Binding a Streptomyces YceI-like domain with a helical minibinder

How can a small protein recognize a surface where oily side chains lie among charged ones? This site on a lipid/polyisoprenoid-binding YceI-like domain-containing protein from Streptomyces mixes leucine, valine and methionine, many of them in loops, with arginines and other polar residues. Covering nonpolar groups is generally favorable, whereas taking water away from a charge has a cost unless a partner replaces it.

Target sequence: MIGTPVDIGRLTGVWRIDPAHSEVSFTVRHLMVRVRGGFTRFSGTITVEDEPDRSGVRAQVDTASVDTRNARRDEQVRGADFLDSESHPTASFESARVSRKDGRYVVEGQLTIRGEMRTVAFDLFLLGVDTDASGGTRAGFRAYSRISRSQFGVTGNVPLPGGRVLIGDTVTLEVEIEALKER

The starting design, a 65-residue minibinder: MSEAKKKQHFLIYQDLLKVIKKNSKKIKENPKANSLLNKLLSMDPEKDSFEDFLRLVDEFMKAAE

A model of the two together, with the target as the first chain:
């Protein structure tokens, strides 16, 4: 899929993220294992321009919708030391620059979590464009980033006597999107 | 142990079960790590101190490295 030519003329336009066929996920270290979770409620819009560097993404997730498939952990993650979902119901991303680097796209923008805004970059792959059974046009995207949760005030942890901590600081973000072209 | 510490103990216990599931052969072949893990799994948040629990977690992570 990556590297397959895509008709750019079919990409220009406004695209709405289809949450039923998309996944916003994260991975973080606990002990010596990785814990994977995601958000079940999110939305966004992708605007594709003739000039790729003028394209953009605006997206948001409902932080209370966090799902690690462990209800007790989800309650902790919604709590004050992590996402603090009651005070910060939305985390959001607004792109500022889309560029091509080393055979892939890079989407740079402002990520806001827990009210803290930081510039982050996603490595982006266009998976393809196709026509669905109803005649609508769909595009597939996959994006990756790594962030420091402490830079967003997501500092909940358990310090251990030897100076290490239970939960890692690096969070891997993995986003897989299907988007519908608006008519 | 406070309710907050009991909740944290339980979450760490669940993480330890995941470690066992993913690393059981490696841990069983490491006598020090296996012994520490067995002690951790037997600890009771109603009776044992949270500080002692965390000390053993730290020792386990070091041994299992």

The binder faces the site with helices 1 and 4. Each round edits the working design, meaning the best design so far. All structures and changes in binding come from computation, not experiment.

Round 1. The edit L11K puts a charge in helix 1, where leucine rests against target R72, R73 and Q76. Predicted affinity falls steeply, and the leucine stays. The variant cannot be placed reliably on the target, but repulsion between lysine and the arginines is a likely cause.

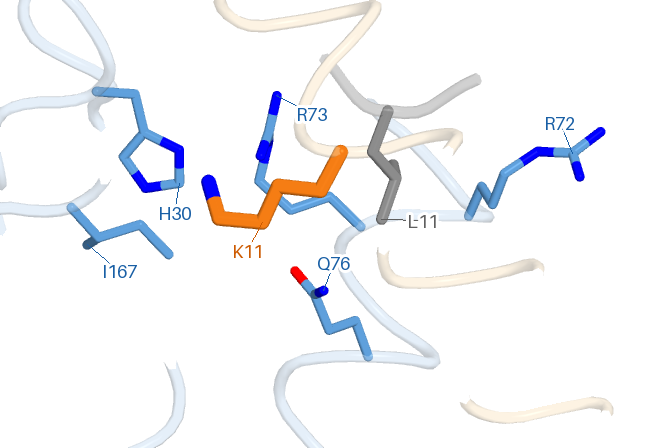
L11K laid onto the earlier pose near target R72, R73 and Q76, with the old side chain gray, the new one orange and target residues blue. Each close-up shows one of several predicted models, with close polar atoms joined by dashes; some don't hold up in repeat predictions, and the text doesn't count them.

Round 2. K18L replaces a helix 1 lysine that lies against target V33 and hydrogen-bonds to the backbone of target R34. Predicted affinity rises, and the edit enters the working design. Leucine keeps the V33 contact, while binder K22 now meets V33 and takes over the hydrogen bond. The design probably gains a better nonpolar partner for the valine without giving up the polar link.

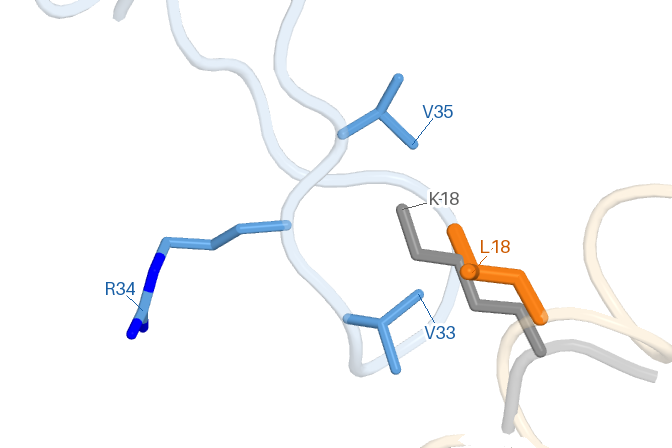
K18L beside target V33, R34 and V35.

Round 3. F60Y and K62R alter helix 4, where F60 sits against target M32 and K62 grazes target R164. The pair is computed to be strongly unfavorable and is dropped. Y60 scarcely reaches M32, R62 only brushes target G162 and R164, and binder V19 loses target L31 and M32. The added hydroxyl may disturb a nonpolar cluster, though the two edits cannot be separated.

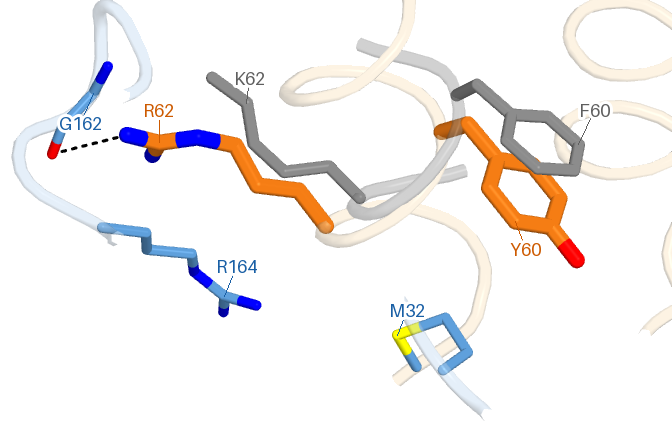
F60Y and K62R with target M32, G162 and R164.

Round 4. F60V alone shortens the side chain that meets target M32. Predicted affinity decreases sharply, so F60 remains. No dependable binding arrangement emerges. Valine may be too short to reach the methionine, and its branching near the backbone suits a helix poorly.

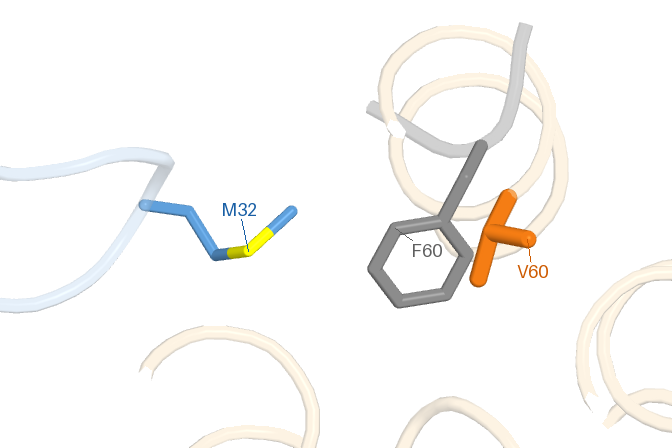
F60V laid onto the earlier pose beside target M32.

Round 5. L11F enlarges the leucine beside target R72, R73 and Q76, while K22R replaces the lysine touching target V33 and the R34 backbone. The variant is far inferior by the score and is set aside. F11 leaves the arginines and contacts target H30, Q76, L166 and I167; R22 keeps the hydrogen bond but loses V33. The ring may fit poorly in leucine's place, although either edit could contribute.

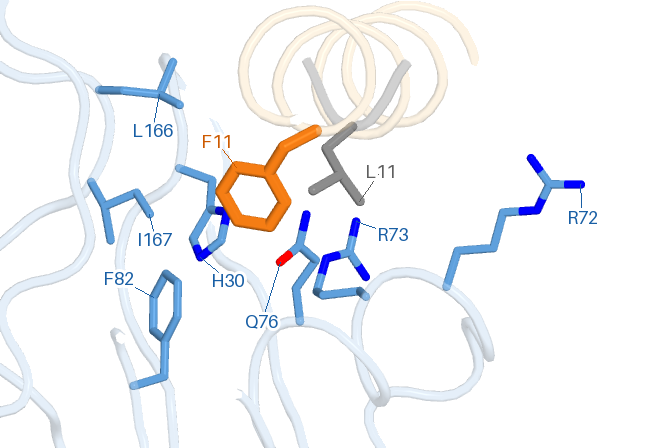
L11F among target H30, R72, R73, Q76, L166 and I167.

Round 6. L11R changes the same leucine, and Q14M replaces a helix 1 glutamine that hydrogen-bonds to target N70 and leans on target R72. Together they are predicted to be severely damaging, and neither is kept. The binder's placement becomes uncertain. Another positive charge facing arginines plausibly hurts, and methionine cannot reproduce glutamine's hydrogen bonding.

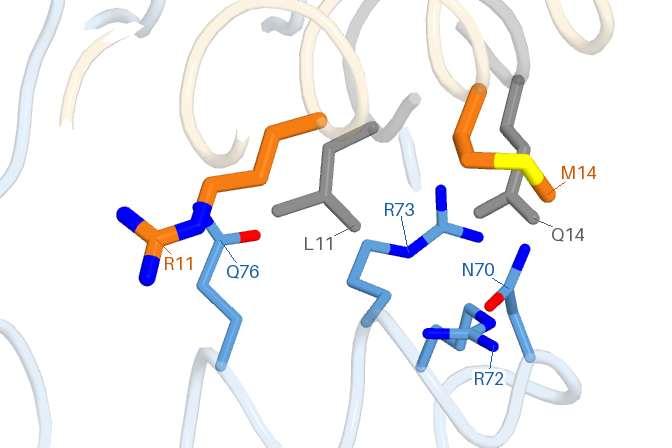
L11R and Q14M near target N70, R72, R73 and Q76.

Round 7. L11Q offers target R72, R73 and Q76 a neutral polar side chain in place of leucine. A large fall in predicted affinity rules it out. Of those neighbors, glutamine retains only Q76. Charge alone therefore seems not to explain this position: leucine probably fits the hydrocarbon stems of the arginines.

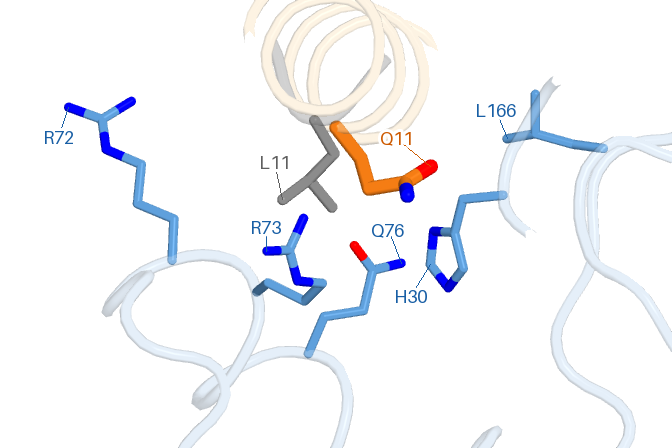
L11Q with target H30, R72, R73 and Q76.

Round 8. A64R and E65M change the binder's C-terminus, where A64 lightly touches target M32 and E65 is only marginally in contact with target R164. Predicted affinity decreases, and both edits are discarded. R64 lies against M32, while M65 finds no lasting partner. Removing a negative charge and adding a positive one near R164 may outweigh the new contact.

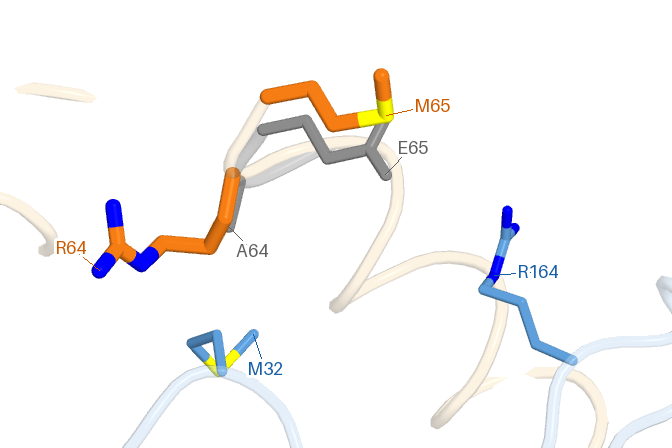
A64R and E65M beside target M32 and R164.

Round 9. L16F enlarges a helix 1 residue resting on target L31, and K62R again replaces the lysine at the fringe of target R164. The combination is computed to be unfavorable and is not retained. The binder shifts, and F16 reaches target H30, L31, V33 and V35, but binder I12 loses target L166 and binder D15 loses its hydrogen bond to H30. These losses, or the close approach of R62 to the like charge of R164, may be responsible.

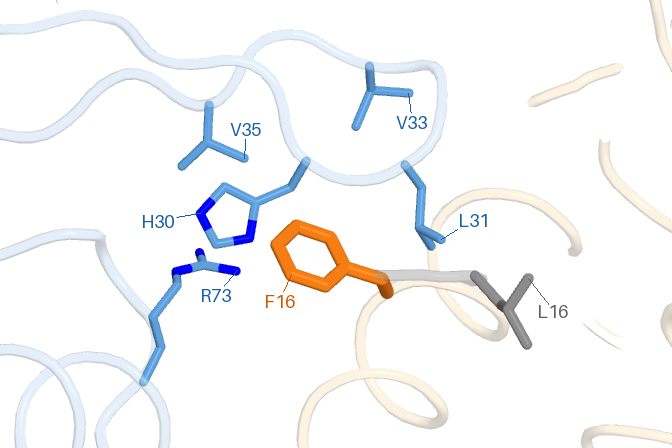
L16F among target H30, L31, V33 and V35.

Round 10. M61I replaces a helix 4 methionine nestled against target L31, M32 and R164. The edit is predicted to be tolerated, with no clear gain, so methionine stays. Isoleucine touches the same residues, suggesting that nonpolar bulk matters more here than exact shape.

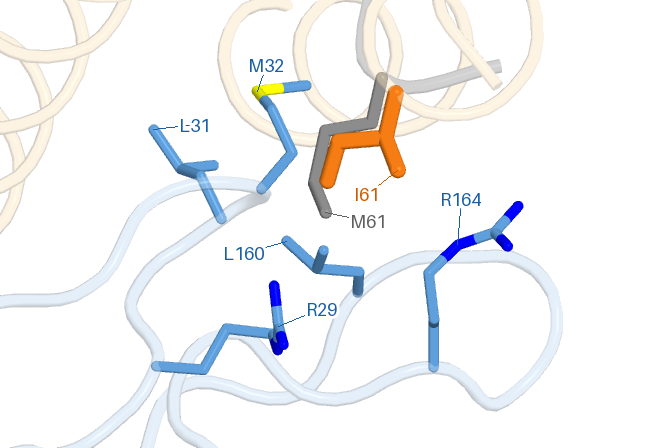
M61I with target L31, M32 and R164.

Round 11. L11T shortens the leucine facing target R72, R73 and Q76, and L54M changes a helix 4 leucine lying on target V158 and L160. The pair is inferior by the score and is left behind. T11 hydrogen-bonds to Q76 without the arginine contacts, and M54 keeps only L160. Binder M61 gains L160 as binder V57 and D58 lose it. The new interactions apparently do not repay the lost packing.

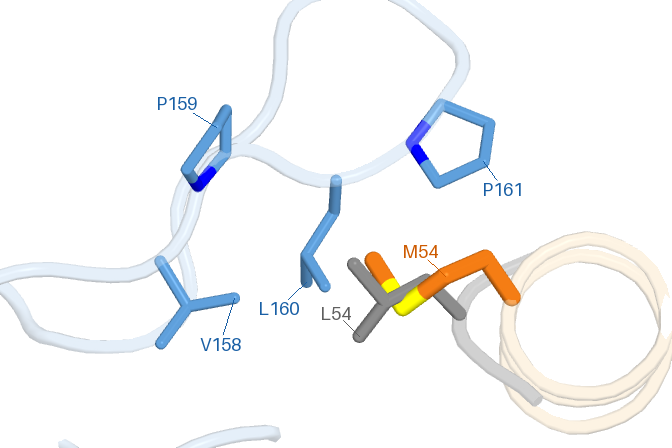
L54M beside target V158, P159, L160 and P161.

Round 12. H9F in helix 1 and K26E in helix 2 replace residues that have no persistent contact with the target. Predicted affinity increases, and both join K18L in the working design. Neither new residue engages the target steadily, so the contacts leave the gain unexplained.

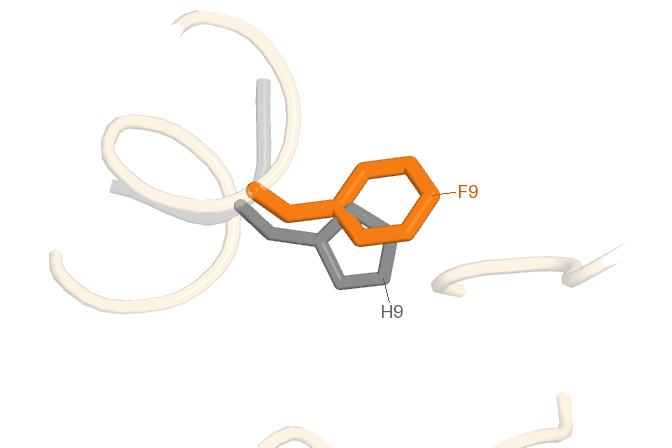
H9F, with no target residue near enough to draw.

Round 13. V19N makes a helix 1 position polar where valine meets target L31, M32 and V33; A64R enlarges the alanine skimming M32. Predicted affinity falls greatly, and the working design stands. No trustworthy pose is obtained. An amide in this oily patch is a plausible cause, but A64R was also part of the unfavorable pair in round 8.

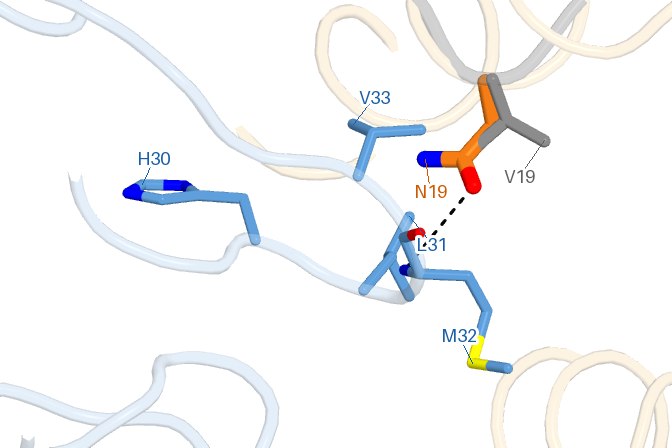
V19N near target L31, M32 and V33.

Round 14. D15F replaces a helix 1 aspartate that forms a salt bridge with target R73, hydrogen-bonds to target H30 and touches target L31. The edit is computed to be highly unfavorable and is rejected. The ring contacts target H30, L31, M32, V33 and L166, but the binder moves, taking its L11 off the arginines and its I12 off L166. Broader nonpolar contact seems a poor substitute for the aspartate's polar bonds.

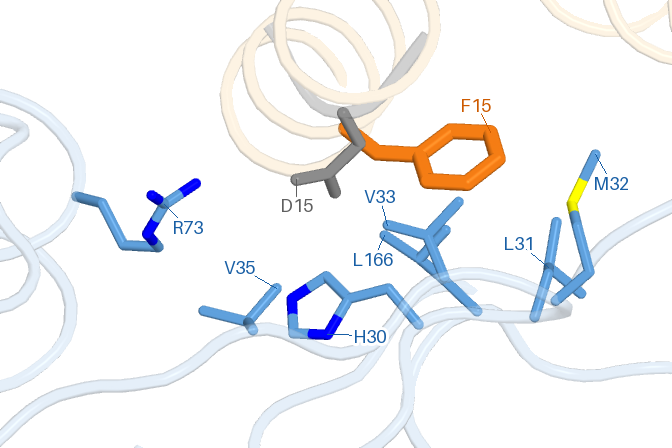
D15F among target H30, L31, M32, V33, R73 and L166.

Round 15. L40I changes a helix 3 leucine with no regular partner on the target. Predicted affinity falls, so leucine is retained. Isoleucine also stays out of the interface, yet binder V57 loses target L160. Altered packing within the binder might be transmitted to helix 4.

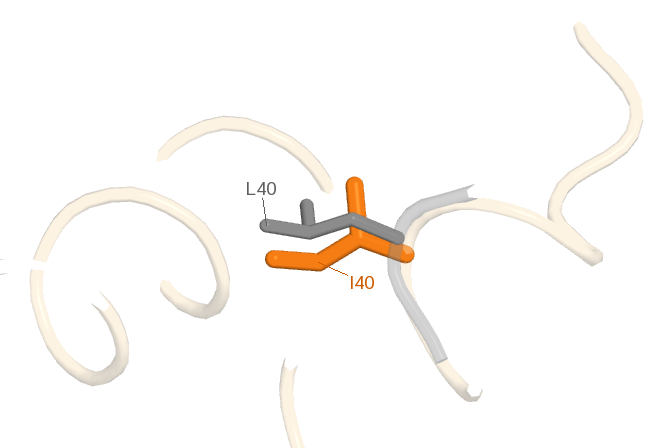
L40I, with no target residue close enough to show.

Round 16. Y13I in helix 1 and K25P in helix 2 replace residues that do not consistently touch the target. The pair is predicted to be strongly advantageous, and both edits are carried forward. I13 meets target L31 and L166 in a shifted pose. Binder K5 gains a salt bridge to target D81, and binder Q8 and F9 reach target Q76; binder F10 releases target R72, and binder L11 leaves target R73 and Q76. Isoleucine may help reseat helix 1 on the nonpolar patch, but the proline could also drive the change.

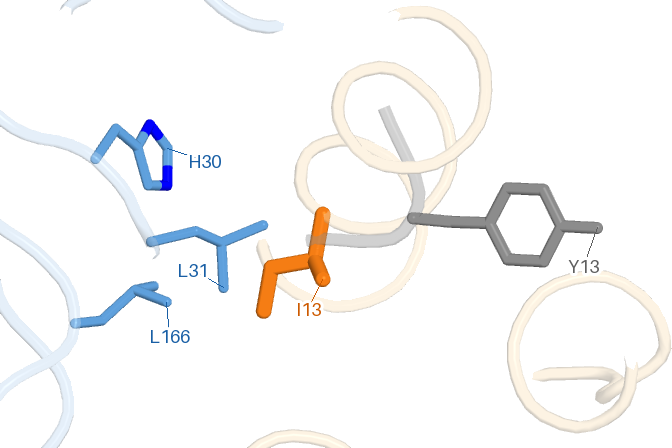
Y13I beside target H30, L31 and L166.

Round 17. M1L changes the N-terminal residue, which just brushes target N157 and V158, and F60L replaces the ring against target M32. Predicted affinity is essentially unchanged, and neither edit is adopted. L60 keeps M32, which binder I20 and A64 now also touch, while binder M61 loses M32 and target R164. In this pose, position 60 seems to need adequate nonpolar reach but not aromaticity.

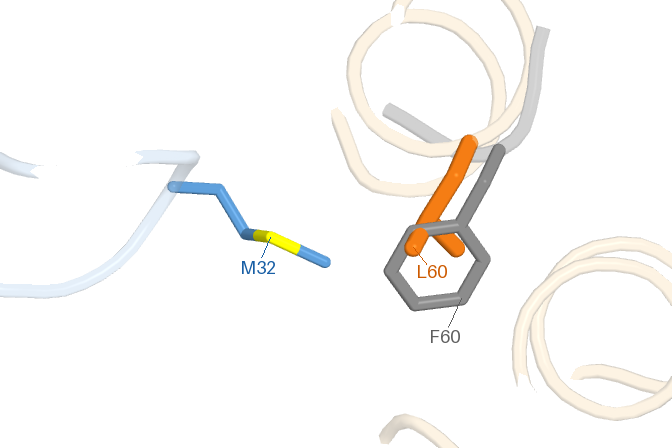
F60L next to target M32.

Round 18. F9H and L18K restore two starting residues. F9 now lies among target Q76, F82, N157, V158 and L166, whereas L18 no longer has a stable target contact. The variant is about level by the score, and the working design is kept. H9 hydrogen-bonds to Q76 and touches V158, while K18 remains out of contact. The hydrogen bond may offset the reduced packing, and the earlier benefit of L18 may have depended on the earlier pose.

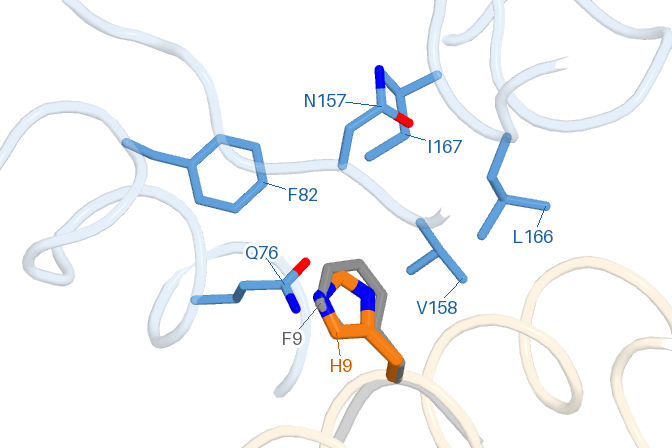
F9H among target Q76, F82, N157, V158 and L166.

The best design overall carries H9F, Y13I, K18L, K25P and K26E. Its predicted affinity is far above that of the starting design, and its interface is modelled with confidence.

Final sequence: MSEAKKKQFFLIIQDLLLVIKKNSPEIKENPKANSLLNKLLSMDPEKDSFEDFLRLVDEFMKAAE

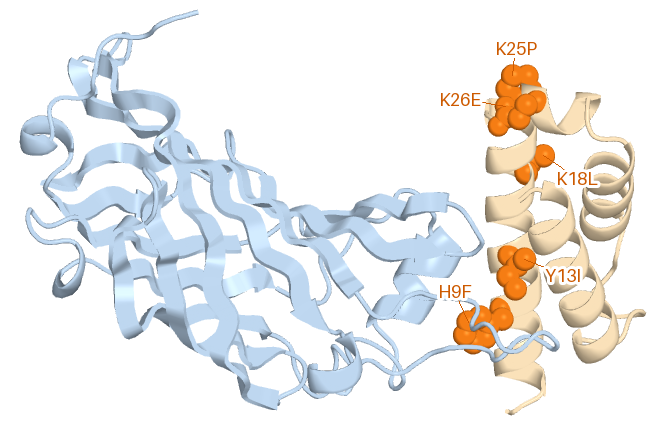
The final complex, with the target pale blue, the binder pale orange and side chains that differ from the start as orange spheres.

The predictions favor a nonpolar center bordered by matched charges. On helix 1, binder I13, L16, L17 and I20 cover the target patch around L31, V33 and L166, while I12 lies against target R72, R73 and Q76. Binder F9 reaches target F82 and V158, though histidine appears acceptable there. On helix 4, F50 and L54 meet the target loop bearing V158 and L160, and F60 and M61 cover target M32. These last two positions suit sizable nonpolar side chains, with leucine tolerated at 60 and isoleucine at 61. Around the center, binder K5 pairs with target D81, binder D15 with target N70 and R72, and binder D58 and E65 with target R164.

The predictions also favor leucine at binder position 11 and aspartate at 15, although alternatives were tried only before the pose changed in round 16. They argue against positive charge beside the target's arginines, a polar residue at 11, phenylalanine at 15 and valine at 60. Less certainly, because the edits came in pairs, they disfavor a ring at 11 or 16 and polar groups at 19 or 60. A larger side chain that touches more of this target can still lower predicted affinity when it displaces interactions already in place.